User: How does this starting nanobody sit on its target, a DUF1844 domain-containing protein from a Planctomycetota bacterium?

Target: MAASDPGMPDPADAQPRTMTFLTFLRGLANEALIQFGSIPHPLTGERSVNLPYAAATVEILGILLDKSEGRRTPEEDEYLRTVVKSLGERLAKARAESAGTP

Starting design: QVQLVESGGGSVQAGGSLRLSCAASGSTSVIPQMAWFRQAPGKGREGVAVIGDKIYYADAVKGRFTISQDNAKNTLYLQMNSLKPEDTAMYYCAATPLNFTRDSALRPENMDYWGQGTQVTVSS

Advisor: It lies against the target's helices and neighboring loop residues, mainly through CDR3. All structures and binding effects here come from computed models of the complex, not from measurement. Numbering is sequential along each chain, without an antibody scheme.

In CDR3, Pro97 rests on target Tyr79, Thr82 and Val83, Leu98 on target Leu33, Val83 and Leu87, and Phe100 on target Leu33, Ser38 and Arg90. Binder Asp103 forms a salt bridge with target Arg47. Hydrogen bonds run from binder to target: Ser104 to the Ser38 backbone, Asn110 to Arg90, Asp112 to Ser86, and Tyr113 to Glu78 and Thr82.

In CDR1, Ser27 touches target Glu78, and Val30 meets target Glu75 and Tyr79. Backbone hydrogen bonds link binder Gln1 and Ser29 to target Glu78 and Arg26, respectively. This design is the template until a candidate beats it.

User: What does S27Q/D112W do?

Advisor: Predicted affinity falls sharply, and the model finds no reliable placement. Tryptophan cannot reproduce the aspartate's hydrogen bond to target Ser86, and glutamine adds length beside target Glu78. Either mutation could be responsible.

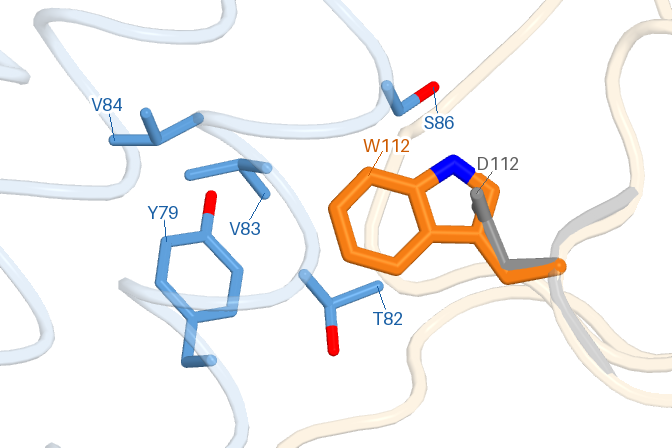
D112W is overlaid on the earlier pose near target Thr82 and Ser86, with the old side chain gray, the new one orange and target residues blue. Here and below, any dashes link polar atoms that lie close in one sampled model; a bond that most other predictions lack is treated as absent in the text.

User: And F100M/T101W?

Advisor: Predicted binding is weaker. Binder Met100 keeps target Leu33 but loses Ser38 and Arg90. Tryptophan settles against target Ile39 and Pro40, which threonine only grazes, yet the pair is still a net loss.

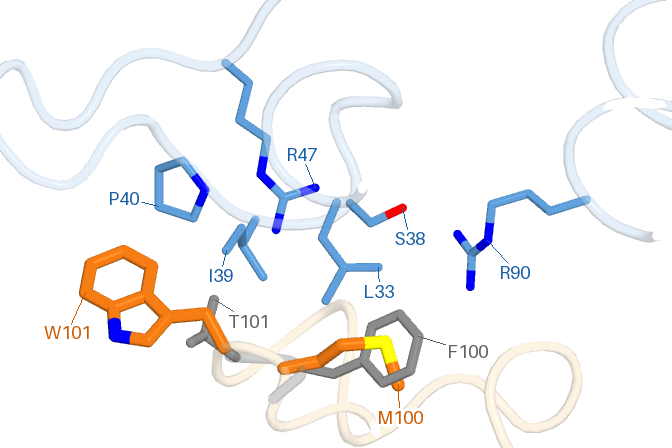
F100M/T101W is shown with target Leu33, Ser38, Ile39, Pro40 and Arg90.

User: What about L98P?

Advisor: It comes out far behind in the prediction, with no dependable pose. Proline probably cannot match leucine's reach toward the hydrophobic patch around target Leu33, and its ring may distort the loop backbone.

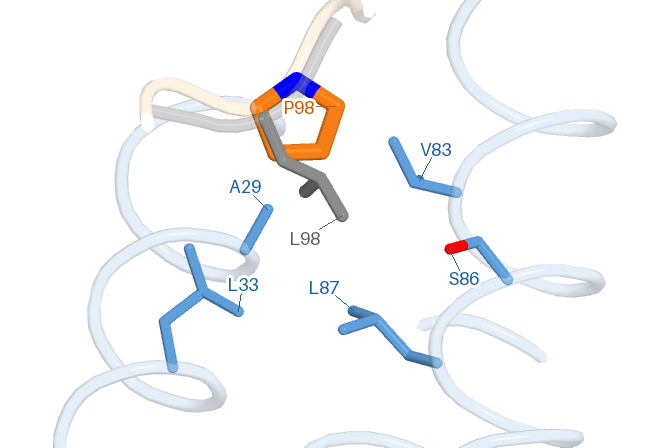
L98P is overlaid on the earlier pose beside target Leu33, Val83 and Leu87.

User: How does L98W/N110Y fare?

Advisor: Predicted affinity decreases greatly, and the docking becomes uncertain. Tryptophan may crowd leucine's site, while tyrosine replaces the asparagine bonded to target Arg90. Their effects cannot be separated.

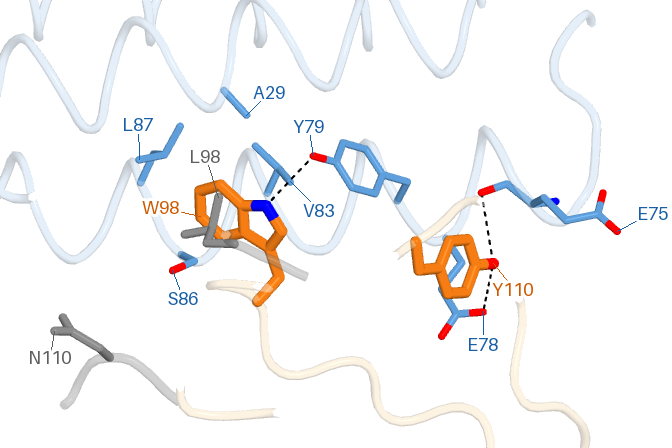
L98W/N110Y appears with target Tyr79, Val83, Ser86 and Leu87.

User: What happens with S104L/Y113K?

Advisor: The predicted effect is strongly negative, leaving no trustworthy complex. Both mutations remove hydroxyl-bearing residues: serine bonds to the target's Ser38 backbone, and tyrosine both bonds to and lies against target Glu78 and Thr82. Any attraction between lysine and that glutamate apparently fails to compensate.

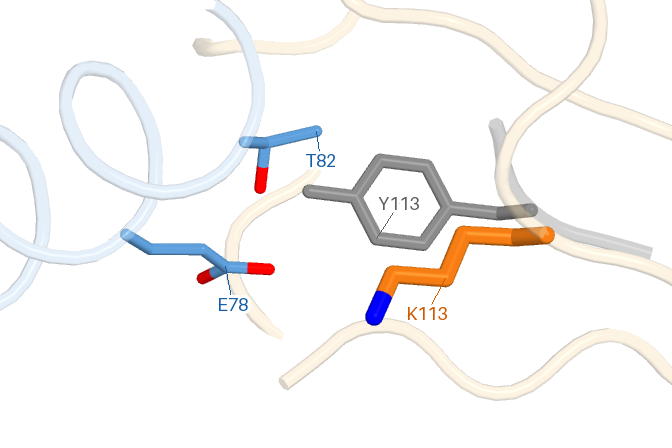
Y113K is shown with target Glu78 and Thr82.

User: And L98A?

Advisor: Predicted binding is much weaker, and no pose is convincing. Alanine removes most of the side chain without proline's backbone constraint, which suggests that binder position 98 needs enough bulk to reach the surface around target Leu33.

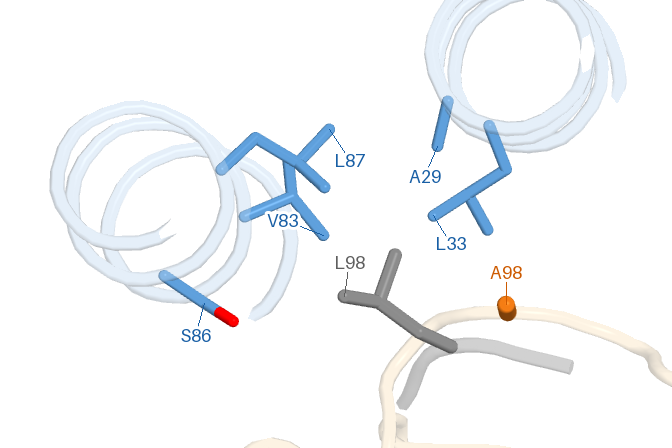
L98A appears with target Leu33, Val83 and Leu87.

User: What does T101Y do?

Advisor: Predicted affinity falls. Threonine only skims target Ile39, Pro40 and Arg47, whereas tyrosine presses against Ile39. That added contact does not explain the loss, though a large ring may be awkward for the loop to accommodate.

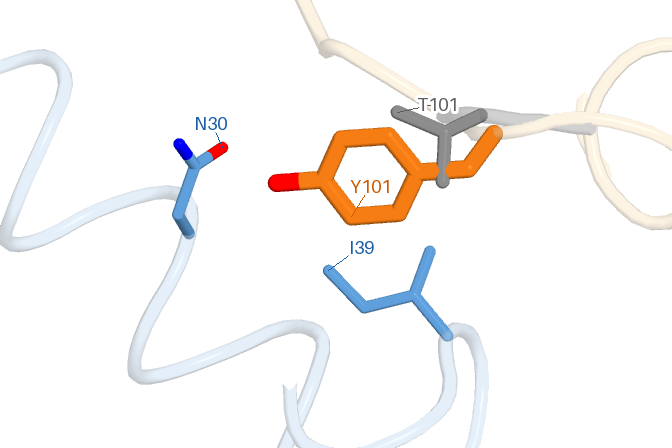
T101Y is shown near target Asn30 and Ile39, with the old binder overlaid on the new pose.

User: How about F100A/T101K?

Advisor: This candidate comes out far behind in the prediction and cannot be placed reliably. Alanine removes the ring lying against target Leu33, Ser38 and Arg90, while lysine brings positive charge near target Arg47. Both could contribute.

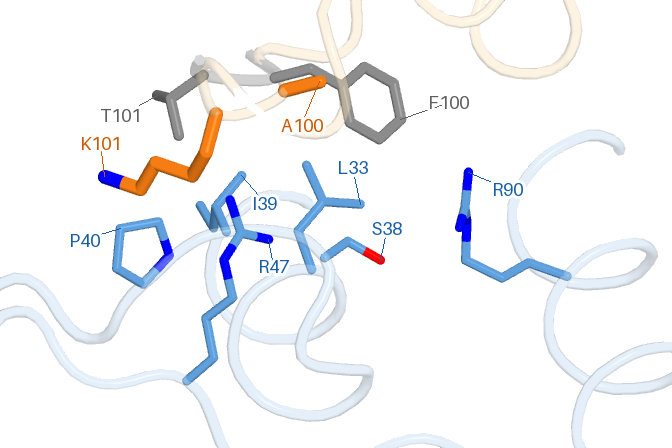
F100A/T101K is overlaid on the earlier pose near target Leu33, Ile39, Arg47 and Arg90.

User: What is the effect of S27N?

Advisor: Predicted affinity decreases. Asparagine touches target Glu78 just as serine does, so the contacts offer no clear reason.

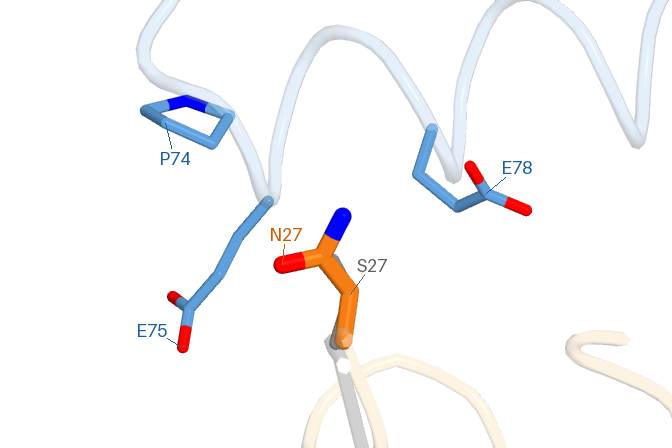
S27N is shown beside target Pro74, Glu75 and Glu78.

User: And T101R?

Advisor: Predicted affinity falls steeply, with no credible pose. The original threonine lies at the edge of target Arg47, so charge repulsion is plausible. Tyrosine also loses here, as do the pairs containing tryptophan or lysine, suggesting that bulk is unwelcome too.

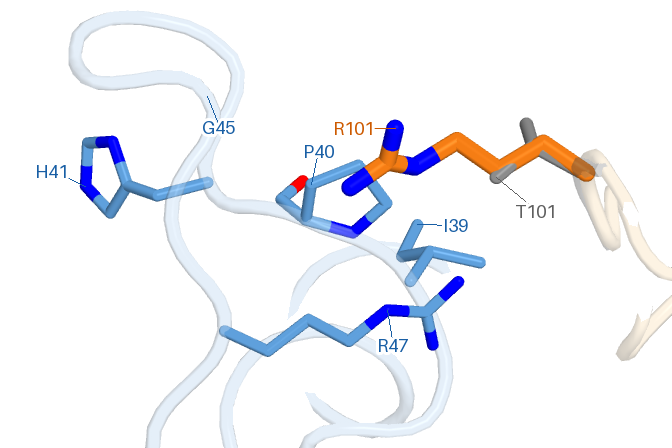
T101R is overlaid on the earlier pose near target Ile39, Pro40 and Arg47.

User: What about P97V?

Advisor: Predicted affinity rises, and this candidate becomes the template. Valine meets the same target residues as proline: Tyr79, Thr82 and Val83. Elsewhere, binder Leu98 loses target Val83, and binder Tyr113 no longer rests against target Thr82. The gain may therefore reflect a better fit of the branched side chain or a less constrained backbone.

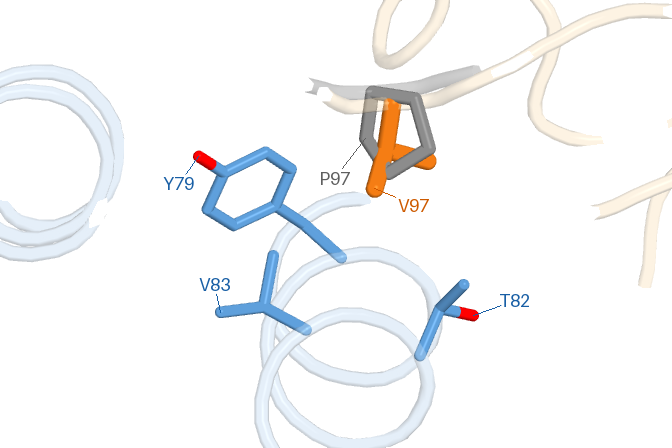
P97V appears against target Tyr79, Thr82 and Val83.

User: How does S104D fare?

Advisor: Predicted affinity is essentially unchanged, so the template stays. Serine only brushes target Ser38 in this template, and aspartate gains a salt bridge with target Arg47. Meanwhile, binder Ser29 loses its backbone hydrogen bond to target Arg26, possibly offsetting that gain.

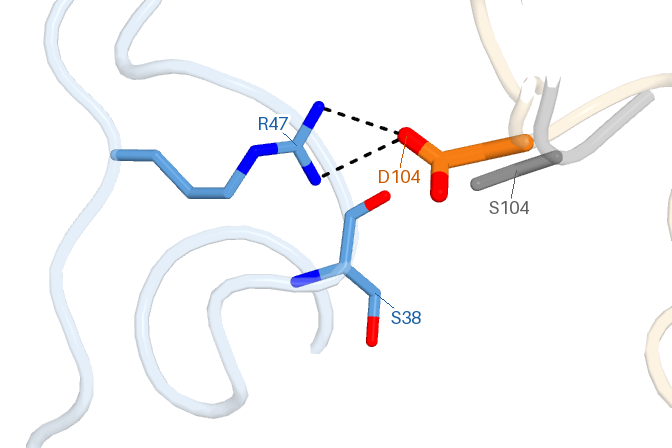
S104D is shown with target Ser38 and Arg47.

User: What happens with S29R/N110F?

Advisor: Predicted binding is far weaker. Binder Arg29 retains the backbone bond to target Arg26 and adds packing and a salt bridge with target Glu75. Binder Phe110 lies against target Arg90 but gives up asparagine's hydrogen bond. That loss may outweigh the new bridge, although neither mutation is tested alone.

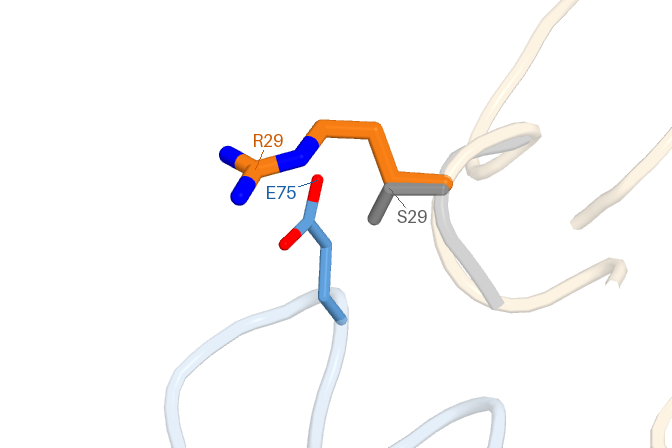
S29R is shown beside target Glu75.

User: And V30I?

Advisor: It comes out ahead in the prediction and joins P97V in the template. Isoleucine keeps valine's contacts with target Glu75 and Tyr79 and also reaches Glu78. Its extra carbon probably fills space along the helix, where even glutamates offer nonpolar stems to rest against.

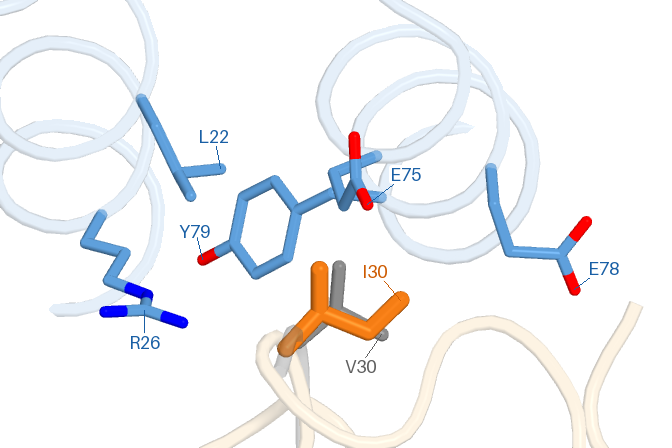
V30I appears with target Arg26, Glu75, Glu78 and Tyr79.

User: What does F100H do?

Advisor: The predicted effect is negative. Histidine holds target Leu33 but loses Ser38 and Arg90, although binder Tyr113 regains its packing against target Thr82. Methionine shows the same narrowed footprint, so phenylalanine's larger, nonpolar ring seems to suit this site better.

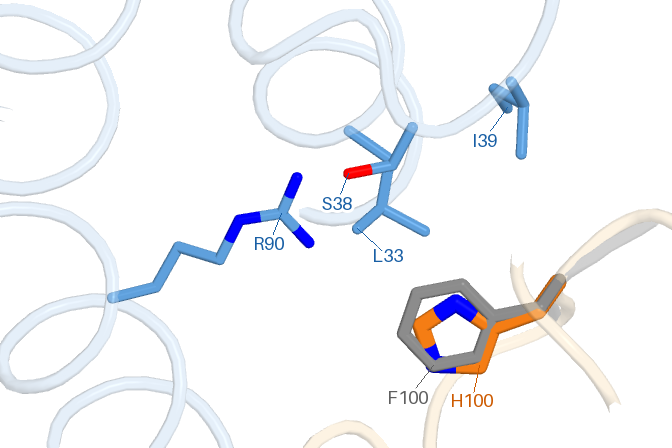
F100H is shown with target Leu33, Ser38, Ile39 and Arg90.

User: How about V97M?

Advisor: Predicted affinity decreases. Methionine touches target Tyr79 and Thr82 as valine does, but other contacts rearrange. Binder Ile30 gains a backbone bond to target Arg26, while binder Leu98 and Tyr113 regain packing against target Val83 and Thr82, respectively. However, Ile30 loses target Glu78, and binder Phe100 loses target Ser38. The longer, flexible side chain may seat the loops less well than compact valine.

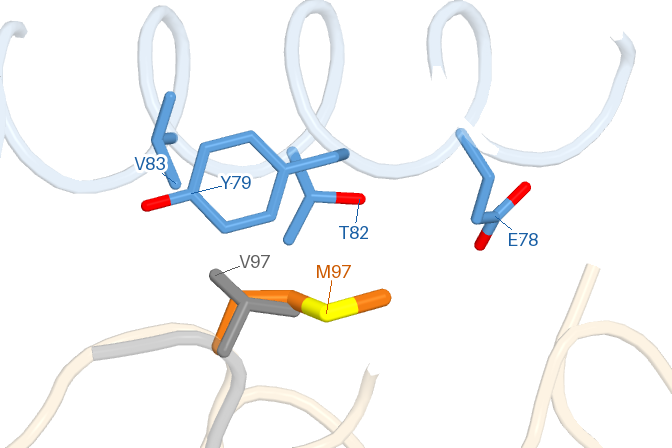
V97M appears near target Tyr79, Thr82 and Val83.

User: What is the effect of L98H/S104D?

Advisor: Predicted binding is stronger, and both mutations enter the template. Histidine keeps leucine's contact with target Leu33, while aspartate trades serine's bond to the target's Ser38 backbone for a salt bridge with Arg47. The pose shifts: binder Ile30 and Val97 gain backbone hydrogen bonds to target Arg26, and binder Phe100 exchanges target Ser38 for Ile39.

S104D alone is neutral on an earlier template, so the gain may depend on histidine, the pairing or the changed background. Histidine's size, close to leucine's, may explain why it is tolerated.

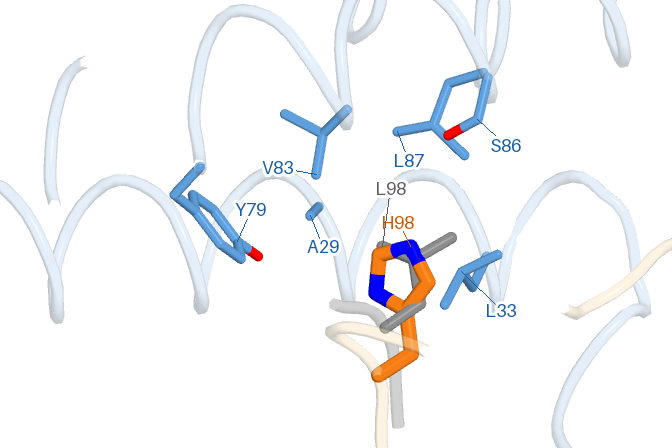
L98H is shown with target Ala29, Leu33, Val83 and Leu87.

User: And S27T/N99E?

Advisor: Predicted affinity increases, and both are kept. Threonine preserves serine's contact with target Glu78 and adds Glu75, perhaps through its extra methyl group. Binder position 99 makes no consistent contact as either asparagine or glutamate. It could still act through charge or loop shape, so the credit belongs to the pair.

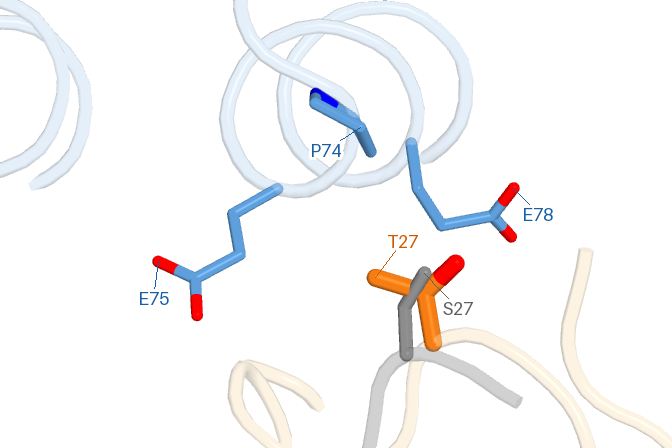
S27T appears beside target Pro74, Glu75 and Glu78.

User: Which design is best overall?

Advisor: The one carrying S27T/V30I/P97V/L98H/N99E/S104D comes out far ahead of the start in the prediction, with a confidently modelled interface.

Final design: QVQLVESGGGSVQAGGSLRLSCAASGTTSIIPQMAWFRQAPGKGREGVAVIGDKIYYADAVKGRFTISQDNAKNTLYLQMNSLKPEDTAMYYCAATVHEFTRDDALRPENMDYWGQGTQVTVSS

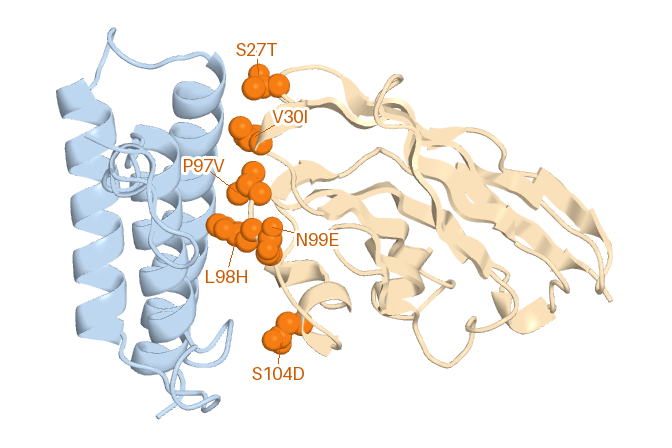
The whole final complex shows the target in pale blue, the binder in pale orange and the side chains that differ from the start as orange spheres.

User: What does this target want from a binder?

Advisor: The predictions favor compact, branched hydrophobic side chains around target Tyr79. Binder Ile30 and Val97 are the best-supported gains, since each is tested alone. Against target Leu33, the predictions favor a medium-sized residue at binder position 98, either leucine or histidine alongside Asp104, and phenylalanine at 100.

Around that core, the favored design keeps polar links from binder to target: Asn110 to Arg90, Asp112 to Ser86, and Tyr113 to Glu78 and Thr82. Candidates replacing these residues fall far behind in the prediction, though each also carries another mutation. Binder Asp104 opposite target Arg47, and binder Thr27 beside target Glu75 and Glu78, are favored as members of pairs.

On the binder, the predictions argue against alanine or proline at 98, methionine at 97, asparagine at 27, giving up phenylalanine at 100, and bulky or positive residues at 101. They favor a close overall fit, and an added contact or salt bridge alone does not ensure stronger predicted binding.